The target is a PilZ domain-containing protein from Marinobacterium.

Target sequence: MTDMSAFLPGKTLKTLAELNPVIGEKVRLEVRSPRQRFTVQLIGLKENQSLLVTGPKPSGSGLVHAGTRFTARLMSGNYLCTFETRLLHIQSQPFHYWHLAYPQQVELKKVRQHTRVAMNLTVRIEADEFALPGSSPAITACCRDLSLSGARIDAARILGQPGDSLYVTARVSVAGMDHMLLLPARICNQYQSAAGLLNAFSHGIEFIDLEEETRLILAGFIYQQQLLDTGYLEEMER

Starting minibinder sequence: MSEKMKEILLEFLSEIQNEEIEDDIELIEKTLKNDEKITKKEAEEIEENFEDYFEEVGDSDANEILRFLIDMFIDDYYS

Co-folded model of the target and the binder:
């Protein structure tokens, strides 16, 4: 089998900045001797100079000093990013934060085969259980991410149990043309969304037996969203 | 723990068939489904049992990702 890592930018990435990490993103730090693990939050970076993170909560920082080496991990996009770093400086003003050495190399591990694209797409959900007497046959929900094989759907109520079938209907625009997609799906898992969201119930779904035309339109939509997320598509369309 | 991390964790857990951690998997699934918290004893059991599991099955990219997600779960849901 050919080693595909030579074709993936993750193995060849030179800097953490190329991954576009999000401020506030959690970073897991590990020291091996003595073994300690704790979570900090990304607050910024200066490329090739330092990575800035919040200091850990007081209970987690007892044996750490300037010069301490860490293995750091964070999840970015469809990748778990791992790199070696070192504590450069502890700052206490105006709040507790740390300077970490900017990593020379970042190791990337793909978390899913089919990349999910984040979005806020209004969808309609239909299932046989919704056809009960006195019930609406469809529920409006939000698609929070999408791939060729599945999606995350947030709704105001639980849509069903793992194993249950449902249909997702979505209006999408691909290359300036409107399409109505009908996506047969099965619920794989469910969990409660972050507090404060109107649609508090999250569902992981997988698509079942998509028609070829539907799959092509879906692929076009996903690629379009990926280009929009990076900014490339706006230049190409204009 | 982001919604994406929760979903990925549940996906990884669904692929595991192991009697030694089955109860821990069920607890994680219930905790995420209901947005509950776990006790100190529960957190210690999950951590210990998953470490034993990782020693049994060996190193892999999937297991490094799962370990990261288990750590995030414990960090966010321990009360």
């Amino acid at each position: 089998m050919t080693d595909m890592s030579a074709f993936l930018p993750g193995k060849t990435l030179k800097t953490l900045a190329e991954l576009n990490p999000v401020i506030g993103e959690k970073v897991r730090l590990e020291v091996r001797s003595p073994r300690q693990r704790f979570t900090v939050q990304l607050i910024g970076l200066k490329e090739n100079q330092s990575l800035l993170v919040t200091g850990p909560k007081p209970s987690g920082s007892g044996l750490v000093h300037a010069g301490t080496r860490f293995t750091a991990r964070l999840m970015s996009g469809n990748y778990l990013c791992t790199f070696e770093t070192r504590l450069l400086h502890i700052q206490s003003q105006p709040f507790h934060y740390w300077h970490l050495a900017y990593p020379q190399q970042v190791e990337l591990k793909k978390v899913r085969q089919h990349t999910r694209v984040a979005m806020n797409l209004t969808v309609r959900i239909e299932a046989d259980e919704f056809a009960l007497p006195g019930s609406s046959p469809a529920i409006t929900a939000c698609c929070r991410d999408l791939s060729l094989s599945g999606a995350r759907i947030d709704a105001a109520r639980i849509l069903g149990q793992p194993g249950d079938s449902l249909y997702v209907t979505a209006r999408v625009s691909v290359a300036g043309m409107d399409h109505m997609l009908l996506l047969p799906a099965r619920i794989c898992n469910q969990y409660q969304s972050a507090a404060g969201l109107l649609n508090a119930f999250s569902h992981g779904i997988e698509f079942i037996d998509l028609e070829e035309e539907t799959r092509l339109i879906l692929a076009g939509f996903i690629y379009q969203q990926q280009l929009l997320d990076t900014g490339y598509l706006e230049e190409m369309e204009r | 723990m982001s919604e994406k991390m929760k979903e990925i964790l549940l996906e990884f857990l669904s692929e595991i068939q192991n009697e030694e951690i089955e109860d821990d998997i069920e607890l994680i699934e219930k905790t995420l489904k209901n947005d509950e918290k776990i006790t100190k004893k529960e957190a210690e059991e999950i951590e210990e049992n998953f470490e034993d599991y990782f020693e049994e099955v060996g190193d892999s990219d999937a297991n490094e990702i799962l370990r990261f997600l288990i750590d995030m779960f414990i960090d966010d849901y321990y009360s």

All structures and binding changes described here are computed predictions rather than measurements.

For the E3I, K4F mutant, we'd expect stronger binding than for the starting design. Both mutations lie in the binder's first helix. Ile3 gives up the glutamate's hydrogen bonds to the target's Tyr191 and Ala194 and rests against Arg152 and Tyr191. Phe4 trades the lysine's hydrogen bond to the target's Gly77 backbone for packing against Met75, Asn78, Val111 and Arg112. Added nonpolar contact may help, though neither mutation can be credited alone. This mutant becomes the working design.

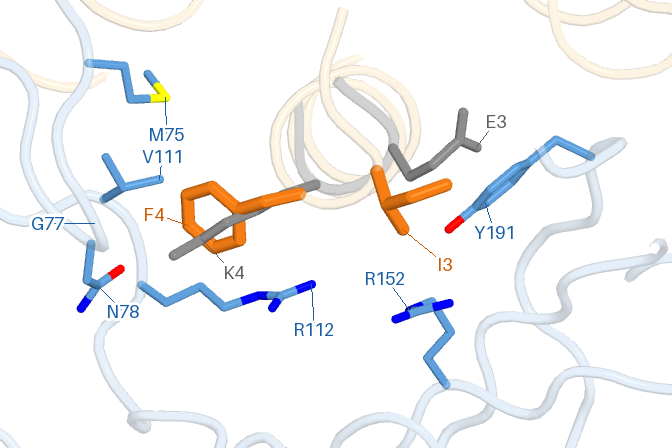
E3I and K4F near the target's Met75, Val111, Arg152 and Tyr191, with old side chains gray, new ones orange and target residues blue. Throughout, dashed lines are the polar contacts of just the one model drawn; only those that persist from model to model count as bonds in the text.

F4Q has no clear effect on predicted binding. Glutamine loses the ring's packing but hydrogen-bonds to the target's Gly77 backbone, as the original lysine did. The two kinds of contact appear roughly interchangeable here, and the working design keeps Phe4.

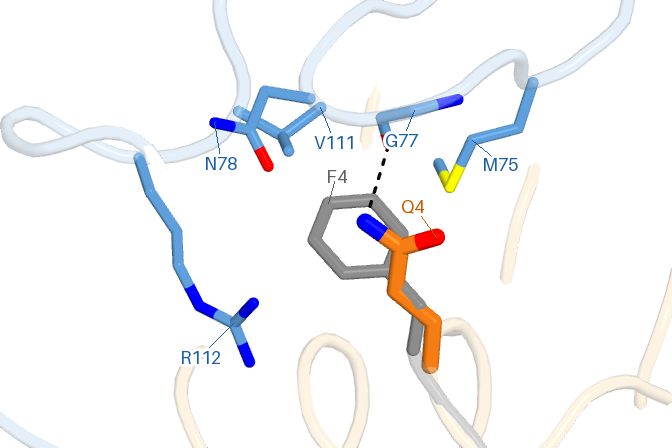
F4Q beside the target's Met75, Gly77, Asn78 and Val111.

As a variant of the working design, F68Y is predicted to be a weaker binder. In the fourth helix, either ring lies against the target's Arg28, Arg73, Leu74, Met75 and Leu80, so the contacts do not explain the loss. One possibility is that the added hydroxyl is costly to bury without a hydrogen-bonding partner. Phe68 stays.

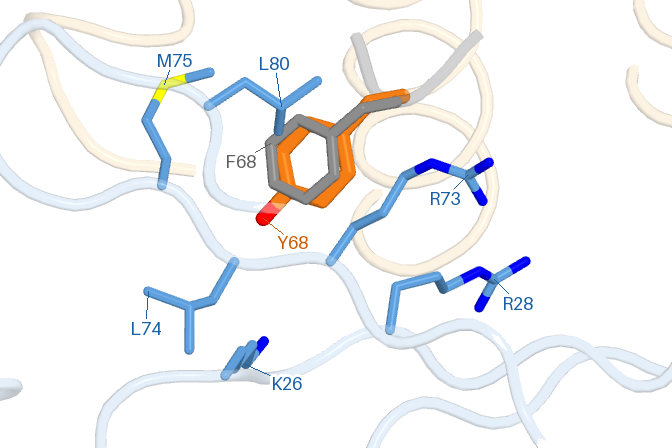
F68Y among the target's Arg28, Arg73, Leu74, Met75 and Leu80.

The I3D mutant's predicted affinity rises above that of the working design. Aspartate gives up packing on the target's Arg152, keeps Tyr191, and hydrogen-bonds to Ser193 and the Ala194 backbone. The binder's Lys6, Leu32 and Lys33 also gain hydrogen bonds to the target's Gln192. A short carboxylate seems to secure this strand and loop better than isoleucine can. The working design now carries Asp3 and Phe4.

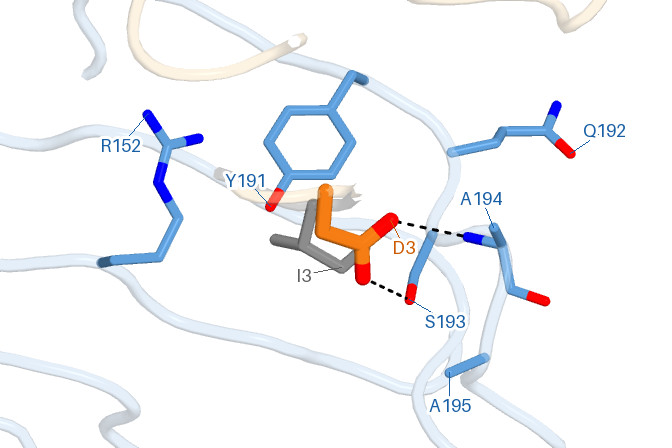
I3D beside the target's Arg152, Tyr191, Ser193 and Ala194.

If the binder undergoes E51A and L69I, its complex is predicted to form about as readily. Glu51, in the third helix, only grazes the target's Arg37, and as alanine it has no lasting contact, while the binder's Glu47 pairs with that arginine. Ile69, in the fourth helix, meets the target's Met75 just as leucine does. Little seems to be lost or gained, and neither mutation is kept.

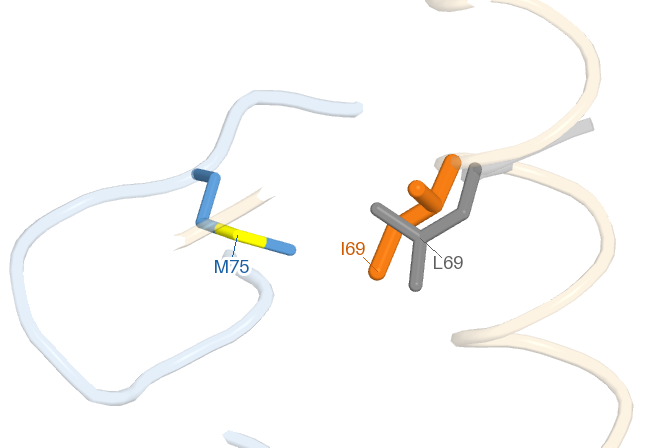
L69I next to the target's Met75.

For the R67G mutant, we'd expect binding on par with the working design's. Glycine removes a positive charge from near the target's Arg37, and its backbone hydrogen-bonds to Arg28. The binder's Glu47 again pairs with the target's Arg37. Any relief from repulsion may be offset by glycine's poor support of the fourth helix. Arg67 remains.

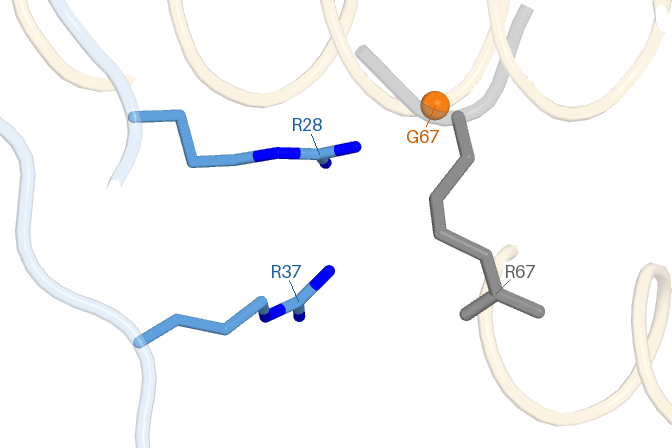
R67G near the target's Arg28 and Arg37.

The pair E7L and D71Y is predicted to be strongly unfavorable. In the first helix, Glu7 forms salt bridges with the target's Arg112 and Arg152 and hydrogen-bonds to Tyr191. In the fourth, Asp71 pairs with the target's Arg28 and Arg37. In the mutant the binder shifts: Leu7 lands on the target's Tyr223, while Tyr71 lies against Arg28 and Arg37 and hydrogen-bonds to the latter. Removing acids from two arginine-rich patches plausibly causes the loss, although their shares cannot be separated. Both acids are retained.

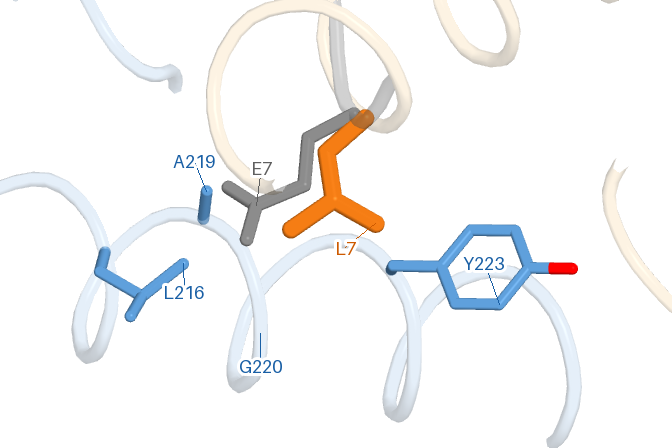
E7L with the target's Leu216, Ala219, Gly220 and Tyr223, the old binder laid onto the new pose.

E7D is predicted to bind about as well as the working design. The shorter acid loses both salt bridges and the hydrogen bond, but still touches the target's Tyr191 and remains near the like-charged Asp145. Those particular bonds therefore seem dispensable, though a negative charge near the arginines may still be useful. Glu7 stays.

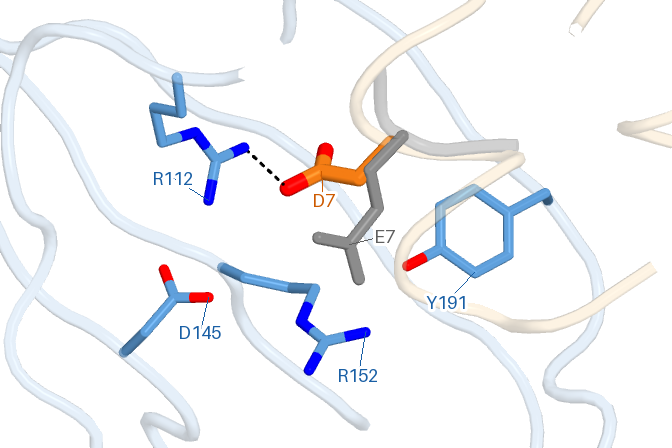
E7D among the target's Arg112, Asp145, Arg152 and Tyr191.

With L10I and R67L, predicted affinity sinks below the working design's. Leu10, in the first helix, sits against the target's Asn189 and Tyr191, whereas isoleucine reaches only Asn189. The binder's Asp3 also loses its hold on the target's Ser193 and Ala194. Leu67 removes the like charge near the target's Arg37 but makes little contact. Since position 67 tolerates glycine, the altered branching at position 10 is the likelier cause, though it is not tested alone. Both mutations are dropped.

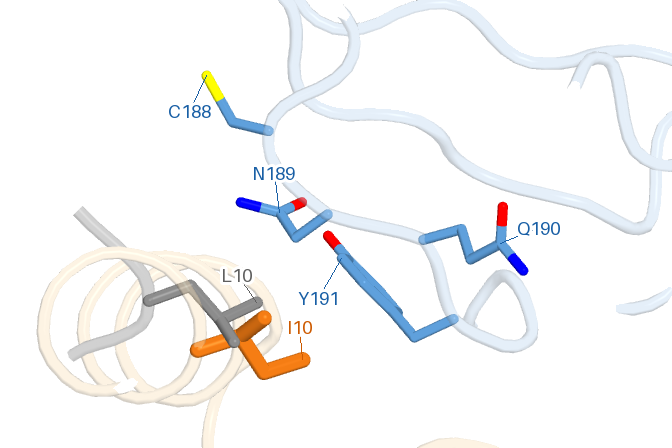
L10I beside the target's Asn189 and Tyr191.

If the binder takes F12K, the complex is expected to form about as readily as before. Phe12, in the first helix, only brushes the target's Val111, and lysine finds no steady partner. The position seems peripheral to the interface, and the working design is unchanged.

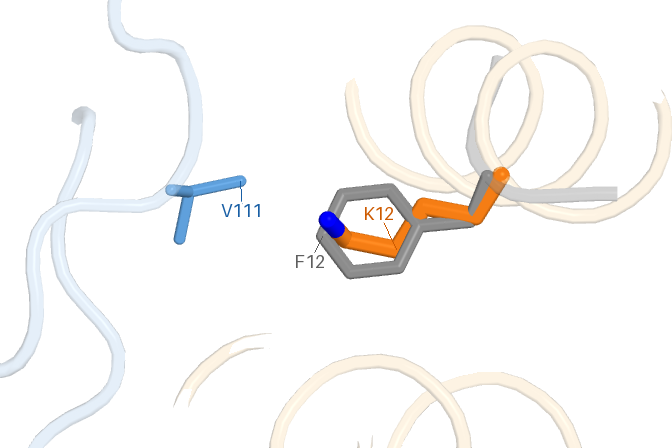
F12K near the target's Val111.

For the F68V, L69Q mutant, we'd expect far weaker binding than the working design's. No reliable bound arrangement emerges, so the new contacts are unknown. Valine is much smaller than the ring that spans the target's surface from Arg28 to Leu80, and glutamine puts a polar group where leucine meets Met75. Either could disrupt this hydrophobic patch, and neither is kept.

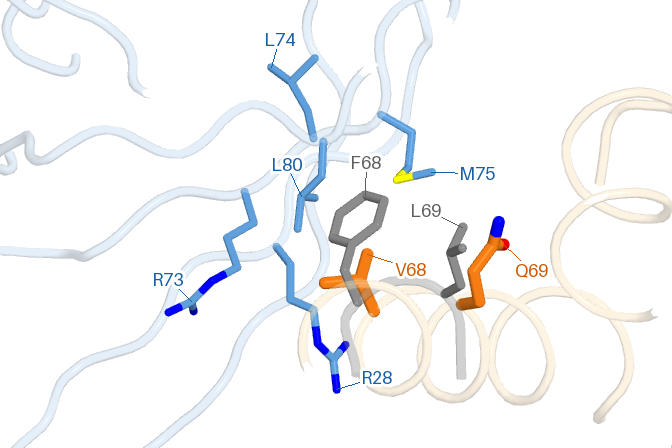
F68V and L69Q with the target's Arg28, Arg73, Leu74, Met75 and Leu80.

E64Q is about neutral for predicted binding. Glu64, in the fourth helix, forms salt bridges with the target's Arg73 and Lys109 and lies against Leu80. Glutamine makes only a hydrogen bond to that lysine, which also loses its salt bridge with the binder's Asp61. These ion pairs apparently add little, perhaps because water competes for them. Glu64 is retained.

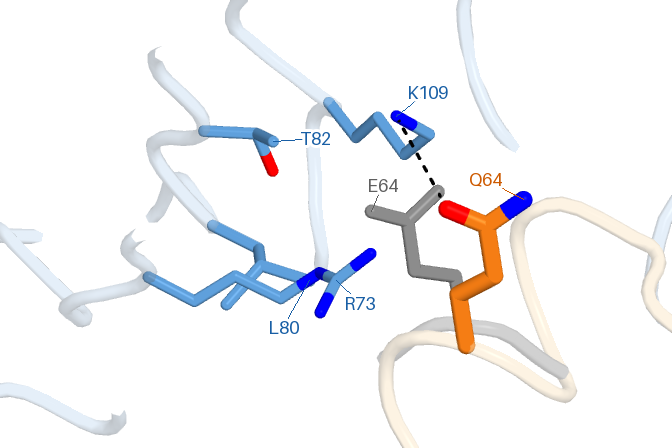
E64Q near the target's Arg73, Leu80 and Lys109.

Carrying F4N and D75R, the binder is predicted to be far weaker than the working design. The mutant has no dependable placement on the target. Asparagine removes the ring that lies on the target's Met75, Asn78 and Val111. Arginine reverses the charge of Asp75, a fourth-helix residue that pairs with the target's Lys26 and touches Thr39. Because position 4 accepts glutamine, the reversal is the stronger suspect, but the shorter asparagine may contribute. Both are discarded.

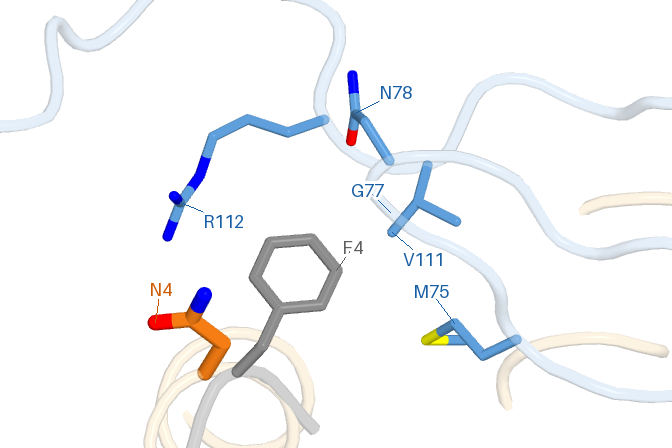
F4N near the target's Met75, Gly77, Asn78 and Val111, the mutant laid onto the earlier design's pose.

The modelled affinity of the K6F, L32T mutant falls below the working design's. Phe6, in the first helix, still touches the target's Tyr191 but cannot make the lysine's hydrogen bond to the Gln192 backbone. Thr32, in the second helix, loses the leucine's backbone hydrogen bond to the same target residue. The binder's Asp3 also slips from the target's Tyr191 and Ser193. This network appears to loosen, through either mutation or both, and the working design stands.

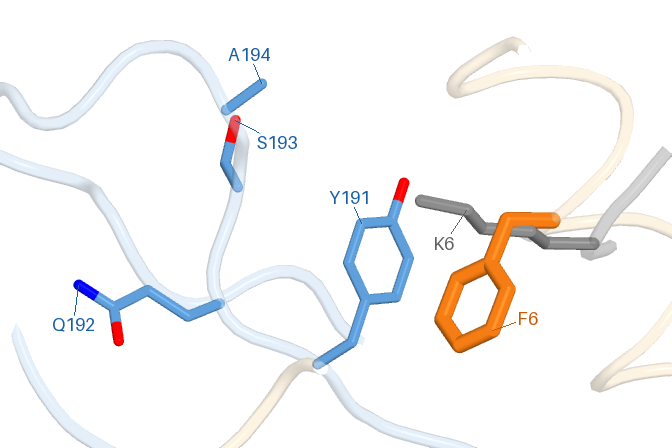
K6F beside the target's Tyr191, Gln192, Ser193 and Ala194.

With K33S, the complex is predicted to form just about as readily. Lys33, in the second helix, hydrogen-bonds to the target's Gln161 and Gln190 and, through its backbone, to Gln192. Serine loses Gln161 but keeps the other two bonds, suggesting that a small polar side chain suffices. Lys33 stays.

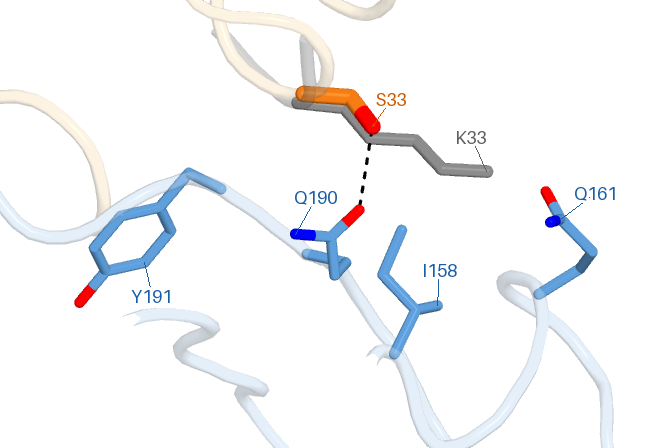
K33S near the target's Gln161 and Gln190.

For the K6V, E11Q mutant, we'd expect weaker binding than the working design's. Val6 keeps contact with the target's Tyr191 but not the hydrogen bond to Gln192, which also loses its bonds to the binder's Leu32 and Lys33. Gln11, in the first helix, reduces a salt bridge with the target's Arg112 to a hydrogen bond. Both mutants lacking Lys6 fare worse, which points to that residue, although each carries a second mutation. Neither change is adopted.

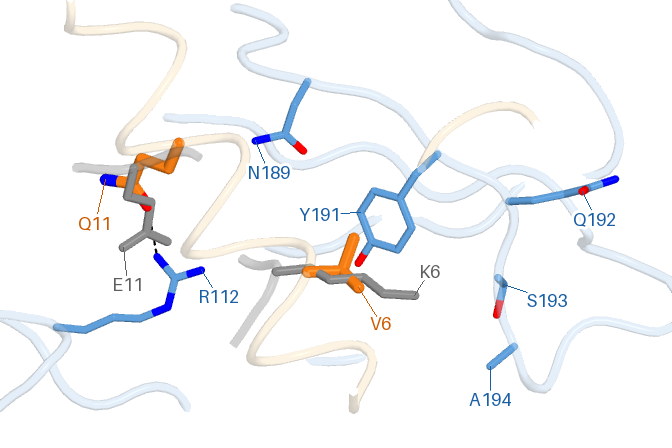
K6V and E11Q with the target's Arg112, Tyr191 and Gln192.

The best design overall differs from the start by E3D and K4F, and is predicted to bind far more strongly, with a confidently modelled interface.

Final sequence: MSDFMKEILLEFLSEIQNEEIEDDIELIEKTLKNDEKITKKEAEEIEENFEDYFEEVGDSDANEILRFLIDMFIDDYYS

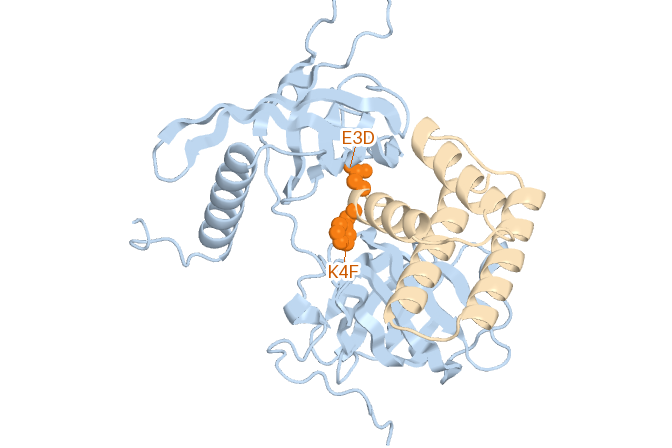
The final complex, with the target pale blue, the binder pale orange and side chains that differ from the start as orange spheres.

The predictions favor a binder that combines hydrophobic packing around the target's Met75, Leu80 and Val111 with hydrogen bonds along its stretch from Gln190 to Ala194. The hydrophobic patch suits phenylalanine at binder position 68 and leucine or isoleucine at 69, while position 4 accepts phenylalanine or glutamine. For the polar stretch, they favor aspartate at binder position 3 and, less certainly, lysine at 6 and leucine at 10 and 32.

The target's face is rich in arginine and lysine, and the predictions favor keeping the binder's acids at 7, 71 and 75, although the evidence comes from double mutants. Individual salt bridges can be spared, as aspartate at 7 and glutamine at 64 show, and binder positions 12, 33, 51 and 67 also allow some change. The substitutions to avoid are tyrosine at 68 and, judging from paired mutations, a small residue at 68 with a polar one at 69, nonpolar residues at 6, removing the acids at 7 and 71 together, and a positive charge facing the target's Lys26.